# Fitting an antibody to the strands of desulfoferrodoxin

An arginine stands out on the strands of the bacterial protein desulfoferrodoxin, sharing its patch of surface with acidic residues and histidines. That patch is the target of the antibody Fv varied here.

Target sequence: MADVKFWRCNHCGNLFYTIVDGGVTPQCCGEPMELLVADSVDAATEKHVPSIAWDGNHIEVNVGSVDHPMTPEHLIEWVALVADNGDVTIKHLTPEDAPHVRFCGKNLEHGTVYAYCNLHGLWKAEVSK

Starting antibody: VH: QVQLQESGPGLVKPSETLSLTCTVSGFSIDDDRWHWVRQAPGKGLEWLGVINENENTTYNTPFTSRLTISVDTSKNQFSLKLSSVTAADTAVYYCARMHDDVFDHWGQGTLVTVSS VL: EIVLTQSPDFQSVTPKEKVTITCRASQSVGDDVHWYQQKPDQSPKLLIKHASELESGIPSRFSGSGSGTDFTLTINSLEAEDAATYYCQQSEDYPFTFGQGTKLEIK

Predicted starting complex, target first:
Amino acid sequence: MADVKFWRCNHCGNLFYTIVDGGVTPQCCGEPMELLVADSVDAATEKHVPSIAWDGNHIEVNVGSVDHPMTPEHLIEWVALVADNGDVTIKHLTPEDAPHVRFCGKNLEHGTVYAYCNLHGLWKAEVSK
Amino acid sequence: QVQLQESGPGLVKPSETLSLTCTVSGFSIDDDRWHWVRQAPGKGLEWLGVINENENTTYNTPFTSRLTISVDTSKNQFSLKLSSVTAADTAVYYCARMHDDVFDHWGQGTLVTVSS
Amino acid sequence: EIVLTQSPDFQSVTPKEKVTITCRASQSVGDDVHWYQQKPDQSPKLLIKHASELESGIPSRFSGSGSGTDFTLTINSLEAEDAATYYCQQSEDYPFTFGQGTKLEIK
Repeated sequence: MADVKFWRCNHCGNLFYTIVDGGVTPQCCGEPMELLVADSVDAATEKHVPSIAWDGNHIEVNVGSVDHPMTPEHLIEWVALVADNGDVTIKHLTPEDAPHVRFCGKNLEHGTVYAYCNLHGLWKAEVSK
Repeated sequence: QVQLQESGPGLVKPSETLSLTCTVSGFSIDDDRWHWVRQAPGKGLEWLGVINENENTTYNTPFTSRLTISVDTSKNQFSLKLSSVTAADTAVYYCARMHDDVFDHWGQGTLVTVSS
Repeated sequence: EIVLTQSPDFQSVTPKEKVTITCRASQSVGDDVHWYQQKPDQSPKLLIKHASELESGIPSRFSGSGSGTDFTLTINSLEAEDAATYYCQQSEDYPFTFGQGTKLEIK
């Protein structure tokens, strides 16, 4: 089970994920980056927790069971599928998009879907074939 | 044995709402995903949107502000509402089932004309 | 948005000939391309799924090939009943898109 870390610079907005975790907190803009902890913000779960459905070998993700707002000031910026083997696929969204993405799940047994809200942080849901 | 049938008015006035219903027989509507596709006269196929088993919807970009797809599981039906129509919305409207990533069943289509 | 471009737009063909229709995607779609046949005043009908898999009940003279960005529908030994418009369609990403269509007529 891969445990990918997402880090954010609260100064410039840089956001990274680890390919190999060396255990050191990265720095950006002269400051330690923030480790994003999924599901740690007190906000509407029905709009933030990914809602997952399968279509054949595709994984459909809606964020969430009720659509999250998609405005320049408040949106889901990206959705990531992290497979247990460590493979990461990221789909980027803009205010012109619905908070809906598809991933290929052909070889997926288990994984985690992450959604990132620019105001309310990181959220996740498990996915299994 | 799965059959889809579109129904609704064939003529809609500009600026009003186009409303269609697809009745599904031979299969439960809450087990798969259900789409609307249209075809303007003499033109190609245009995907409009989908509703999945979680009742989540995704719409083609030009329609996000005007299109609503919904489901009525008690009647085994799903519907389309397209608001603020113009002559450009004149088309044959098809409902379709998507199973395993493909449109394997289609309704027969219904022509909707937008005209004064 | 993934654009599918078919070639040719139109072709007039003699029965028994081999016909090839191509579909090119603006970005990789894996094998998530499907082919439909539409006869005049009829609904589209699924022919080929996932680039190369023949749908049950479709004659074996139809075949599909390709992956990534370049896809081909082939009709070996065209029959008169094959006069129709053919569409490719991708299901890799939203919005789902169709090619512009290829109309086949029989000489």

All structures are predictions, and every verdict on binding is computed from them rather than measured. Residues are numbered sequentially along each chain. Each mutant is compared with the parent, the best design so far, and its mutations carry forward only if it ranks better.

## The flanks at target His100 and Lys91

What happens on changing heavy-chain Thr58 to Ala? The mutant ranks worse. In the parent, this CDR-H2 threonine rests against target His100 and hydrogen-bonds to it. Alanine has no hydroxyl for that bond, a plausible cause of the loss, though the mutant cannot be placed reliably on the target.

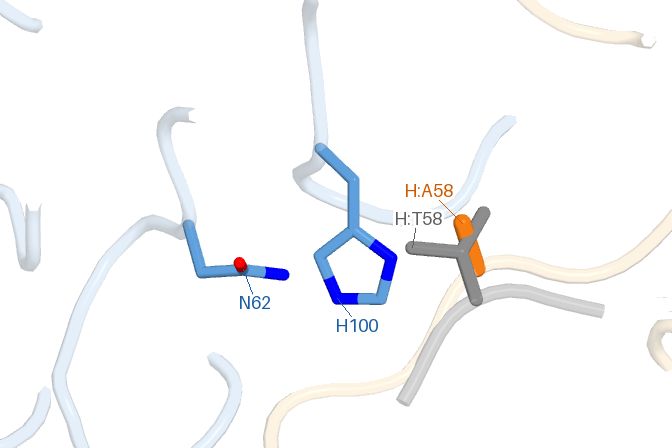
Heavy-chain Thr58 to Ala, with the old side chain gray, the new one orange, and target Asn62 and His100 blue. Each close-up shows one of several predicted models, with close polar atoms joined by dashes; the discussion ignores those that don't recur across predictions.

Does changing light-chain Asp93 to Glu matter? It ranks about level with the parent, so Asp stays. The CDR-L3 aspartate forms a salt bridge with target Lys91, whereas the longer glutamate only grazes target Arg102. That bridge seems to contribute little.

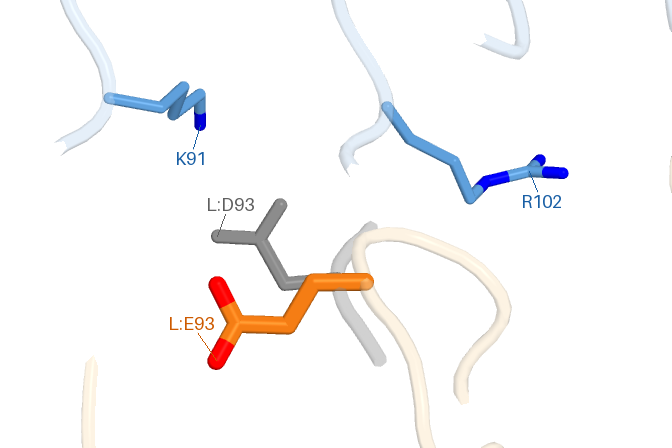
Light-chain Asp93 to Glu, with target Lys91 and Arg102.

## CDR-H1 and CDR-H2 along the strands

How does heavy-chain Arg33 to Tyr fare together with heavy-chain Thr57 to Asn? The pair brings a large predicted loss. The parent's arginine, in CDR-H1, forms salt bridges with target Asp55 and Glu60 and hydrogen-bonds to the backbone of target Trp54. The threonine's own backbone bonds to target His100. A rigid tyrosine may fit poorly where arginine can bend, but the mutant's placement is uncertain and neither mutation is tested alone.

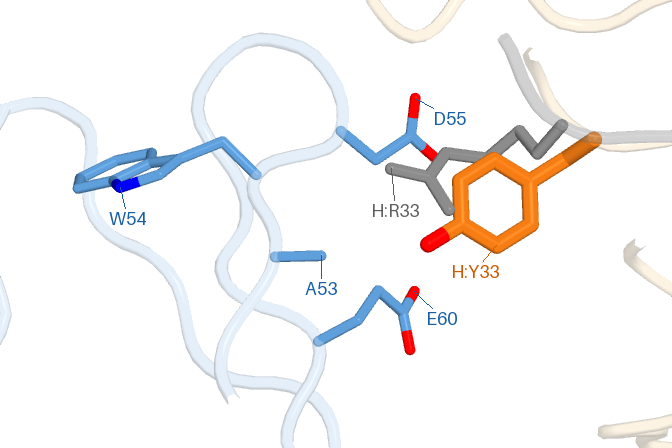
Heavy-chain Arg33 to Tyr, with target Ala53, Trp54, Asp55 and Glu60.

What about lengthening two heavy-chain side chains, Asp30 to Glu and Asn56 to Gln? The ranking is essentially unchanged, and neither is kept. Position 30 makes no lasting target contact either way. The asparagine lies against target Asn62 and hydrogen-bonds to target Ser51 and the Ser65 backbone. Glutamine keeps the Ser65 bond and trades Ser51 for target Asn62 and the Gly64 backbone. Heavy-chain Asn52 and Asn54 meanwhile lose their hydrogen bonds, so gains and losses may cancel.

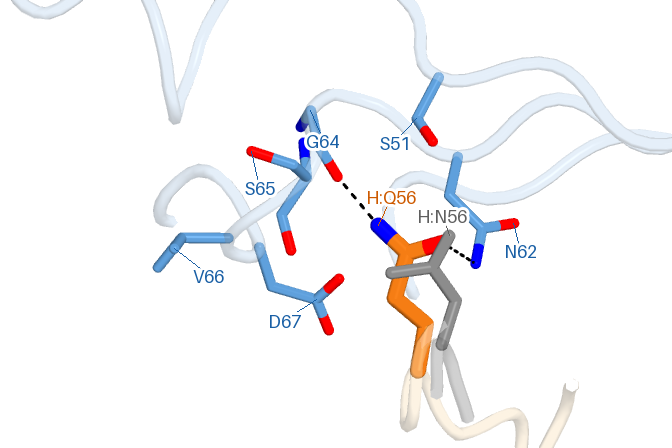
Heavy-chain Asn56 to Gln, with target Ser51, Asn62, Gly64 and Ser65.

What does an aromatic ring do there, with heavy-chain Asn56 to Tyr? This mutant scores below the parent. It yields no dependable picture of the complex, but tyrosine probably cannot reproduce the compact amide's bonds to target Ser51 and the Ser65 backbone.

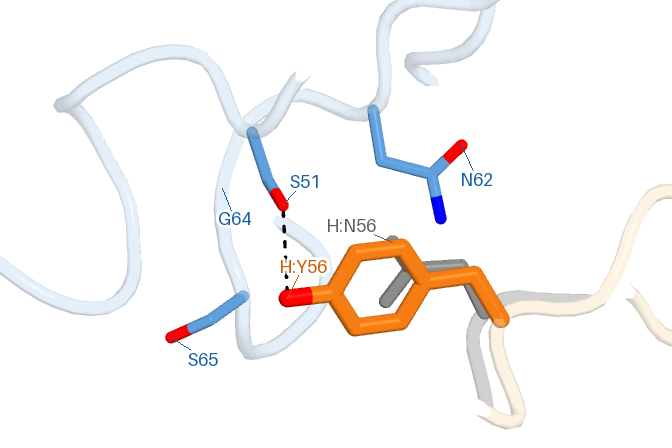
Heavy-chain Asn56 to Tyr, with target Ser51, Asn62, Gly64 and Ser65.

And a smaller polar residue, with heavy-chain Asn56 to Ser? That also ranks worse. Its contacts are uncertain, but a short hydroxyl side chain may be unable to span target Ser51 and Ser65. Polarity alone appears insufficient here.

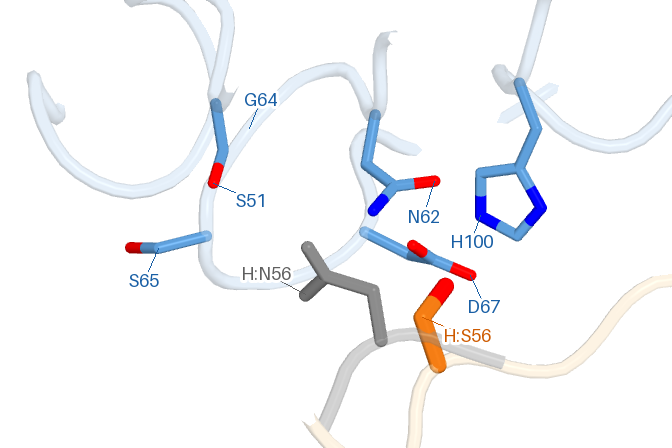
Heavy-chain Asn56 to Ser, with target Ser51, Asn62, Gly64 and Ser65.

What comes of pairing heavy-chain Arg33 to Leu with heavy-chain Thr58 to Ala? The result is a predicted loss. Neither new side chain can form the parent's polar links to target Trp54, Asp55, Glu60 or His100, and where they settle is unclear. Because the alanine already ranks worse alone, leucine's share is unknown.

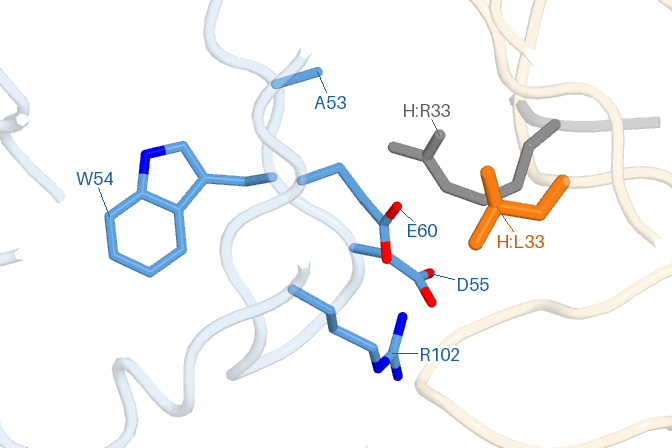
Heavy-chain Arg33 to Leu, with target Trp54, Asp55, Glu60 and Arg102.

How does heavy-chain Arg33 to His compare? It ranks better and becomes the parent. Histidine keeps the hydrogen bond to the target Trp54 backbone and still sits against target Asp55 and Glu60, but the salt bridges give way to a hydrogen bond with Glu60. Light-chain Asp93 also loses its bridge to target Lys91. A compact hydrogen-bonding ring apparently suits this spot better than a long, charged chain, perhaps because it has less flexibility to give up.

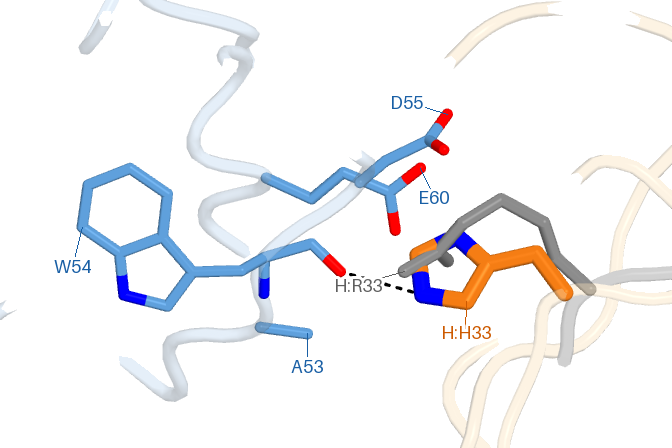
Heavy-chain Arg33 to His, with target Ala53, Trp54, Asp55 and Glu60.

## From target Ala53 across to His100

What follows from heavy-chain Glu53 to Val plus light-chain Asp93 to Glu? The mutant scores above the parent, and both mutations carry forward. The heavy-chain glutamate only brushes target Ala53 and Trp54, and valine brushes just Ala53. The light-chain residue stays marginal, near target Arg102, and heavy-chain His33 no longer leans on target Glu60. These contacts do not explain the gain. The light-chain mutation's neutral result in an earlier parent points tentatively to valine, which is not tested alone.

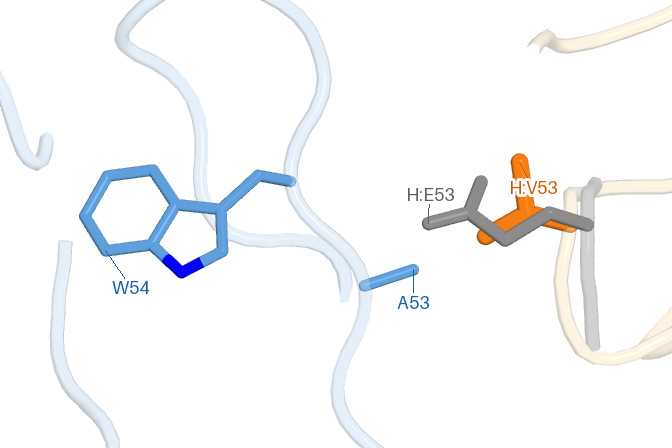
Heavy-chain Glu53 to Val, with target Ala53 and Trp54.

Where do heavy-chain Asp100 to Asn and light-chain Tyr94 to Asp leave the design? It falls far below the parent. The CDR-H3 aspartate bonds to target Asp55 through its backbone, which asparagine could in principle also do. The tyrosine hydrogen-bonds to target Glu60 and lies across target His100 and Arg102. Replacing that ring with a negative charge near Glu60 could be costly, but the mutations are not separated and the modelled arrangement is unreliable.

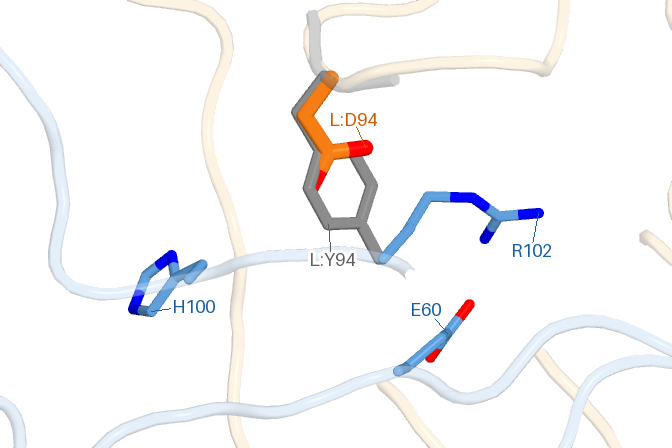
Light-chain Tyr94 to Asp, laid onto the parent's pose, with target Glu60, His100 and Arg102.

What is the effect of heavy-chain Asn56 to Asp alongside heavy-chain Thr58 to Asn? Together they rank worse. The new asparagine preserves threonine's hydrogen bond and close fit with target His100. The aspartate retains target Ser51 and Asn62 but loses the Ser65 backbone bond. Since a carboxylate cannot donate a hydrogen bond as an amide can, position 56 is the likelier, though unproven, cause.

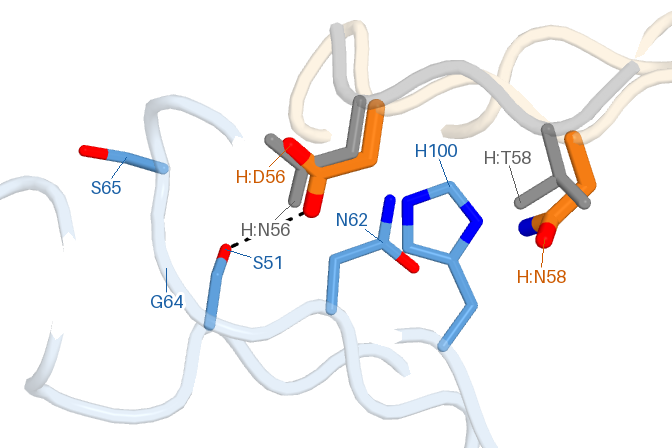
Heavy-chain Asn56 to Asp and Thr58 to Asn, with target Ser51, Asn62, Ser65 and His100.

## Around target Asp55 and Arg102

What does heavy-chain Met98 to Lys do in CDR-H3? It gives a predicted gain, and lysine joins the parent. Methionine simply rests against target Asp55, while lysine forms a salt bridge with it. That attraction seems to outweigh having a positive charge close to target Arg102. A new salt bridge between light-chain Asp31 and target Lys106 may also help.

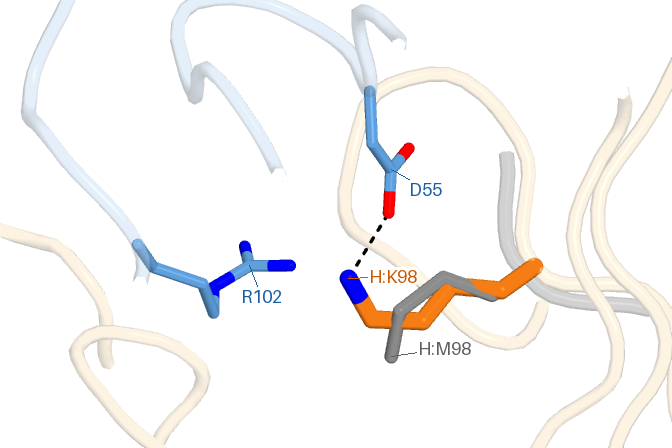
Heavy-chain Met98 to Lys, with target Asp55 and Arg102.

How do heavy-chain His33 to Leu and heavy-chain Asn56 to His fare together? They rank far worse. Leucine still touches target Asp55 but loses the Trp54 backbone bond. The new histidine lies against target Asn62 and Ser65 without asparagine's hydrogen bonds. Heavy-chain Asn52, Thr58 and Asp101 lose bonds too, suggesting a wider disturbance that new light-chain contacts do not offset.

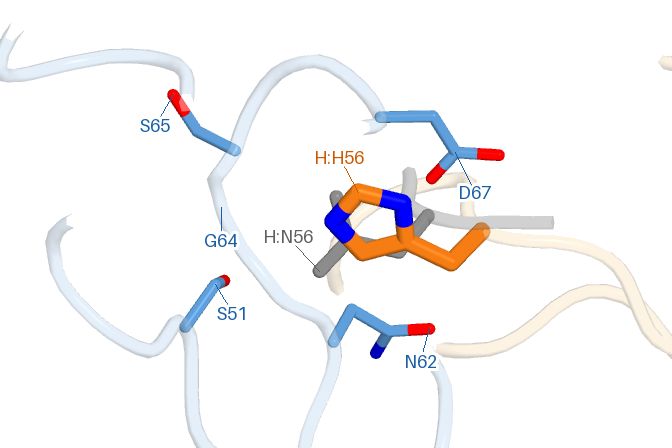
Heavy-chain Asn56 to His, with target Ser51, Asn62, Gly64 and Ser65.

What about two aromatic substitutions, heavy-chain Asp101 to Phe and light-chain Glu92 to Tyr? The predicted loss is large. Despite sitting near the like-charged target Asp55, the aspartate bonds to it through its backbone, and also forms a salt bridge with target Arg102 and a hydrogen bond with target His58. The glutamate only skims those last two residues. Losing the aspartate's carboxylate is thus the more obvious suspect, though there is no trustworthy mutant structure or single mutation to confirm it.

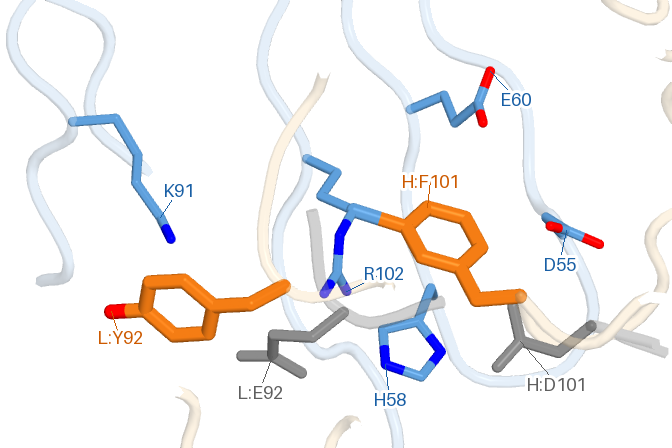
Heavy-chain Asp101 to Phe and light-chain Glu92 to Tyr, with target Asp55, His58 and Arg102.

## The strand bearing target Glu60 and Asn62

Does changing heavy-chain Asn52 to Asp make a difference? Yes, it scores below the parent. The residue's hydrogen bond moves from target Glu60 to target Asn62, plausibly because the two acids repel. Heavy-chain Asn54 gains a bond to target Ser51, but heavy-chain Asn56 loses its link to the target Ser65 backbone.

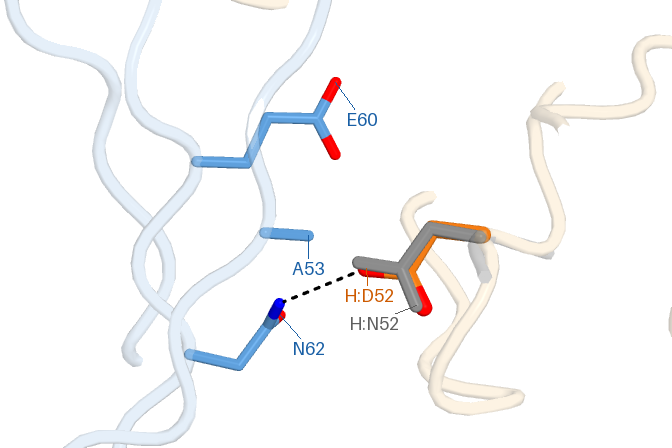
Heavy-chain Asn52 to Asp, with target Ala53, Glu60 and Asn62.

What happens with heavy-chain His33 to Leu and light-chain Phe96 to Gln? This mutant ranks far worse. Leucine again keeps contact with target Asp55 while forfeiting the Trp54 backbone bond. Phenylalanine presses against target Arg102, a favorable pairing of ring and cation, whereas glutamine hardly reaches it. Either loss, or both, could be responsible.

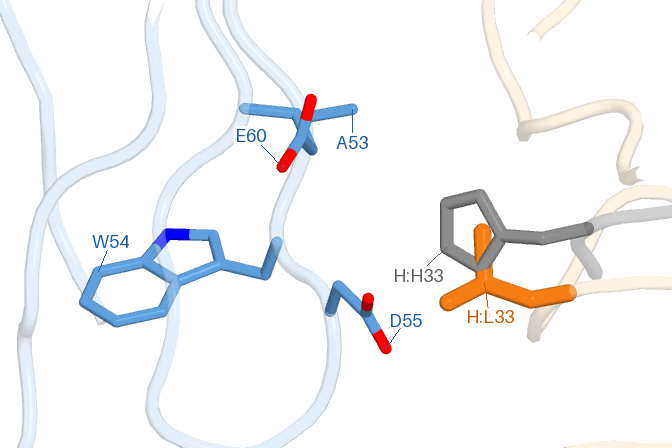
Heavy-chain His33 to Leu, with target Ala53, Trp54, Asp55 and Glu60.

How does heavy-chain Asn56 to His combine with heavy-chain Thr58 to Ala? The combination is a predicted loss. Histidine bonds to target Ser51 this time and contacts target Asn62 and Ser65, but misses the Ser65 backbone bond. Alanine touches target His100 without threonine's hydrogen bond. Alanine alone ranks worse in the starting design, so histidine need not be the cause.

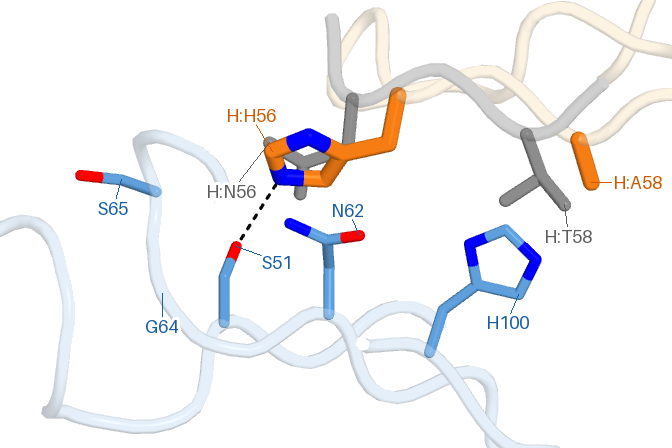
Heavy-chain Asn56 to His and Thr58 to Ala, with target Ser51, Asn62, Ser65 and His100.

## The whole interface

The best design carries heavy-chain Arg33 to His, Glu53 to Val and Met98 to Lys, plus light-chain Asp93 to Glu. It ranks far better than the start, and its interface is predicted with moderate confidence.

Final antibody: VH: QVQLQESGPGLVKPSETLSLTCTVSGFSIDDDHWHWVRQAPGKGLEWLGVINVNENTTYNTPFTSRLTISVDTSKNQFSLKLSSVTAADTAVYYCARKHDDVFDHWGQGTLVTVSS VL: EIVLTQSPDFQSVTPKEKVTITCRASQSVGDDVHWYQQKPDQSPKLLIKHASELESGIPSRFSGSGSGTDFTLTINSLEAEDAATYYCQQSEEYPFTFGQGTKLEIK

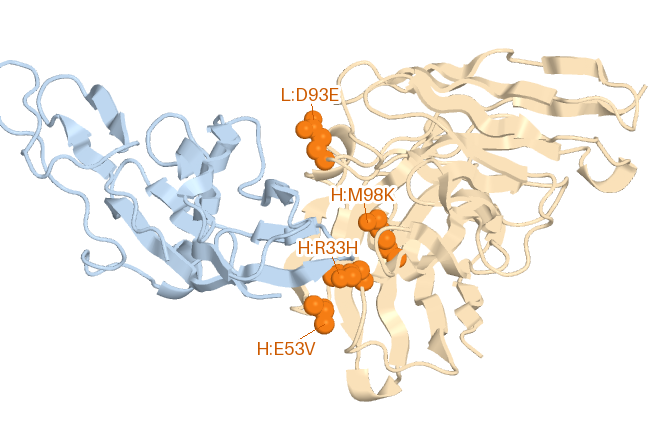
The final complex, with the target pale blue, the antibody pale orange and the side chains that differ from the start as orange spheres.

The predictions favor a binder that meets these strands with well-placed polar groups. Near target Trp54 and Asp55, that means histidine at heavy-chain 33 for the backbone bond and lysine at heavy-chain 98 for the salt bridge. In CDR-H2, they favor a neutral asparagine at heavy-chain 52 facing target Glu60, an amide at heavy-chain 56 reaching the target Ser65 backbone, and a hydrogen-bonding side chain such as threonine at heavy-chain 58 beside target His100. Around target Arg102, they favor acidic heavy-chain Asp101 and the rings of light-chain Tyr94 and Phe96, although that evidence comes from paired mutations.

They disfavor an acid at heavy-chain 52, tyrosine or serine at heavy-chain 56, and alanine at heavy-chain 58. Leucine or tyrosine at heavy-chain 33 and aspartate or histidine at heavy-chain 56 also look unpromising, but appear only in combinations.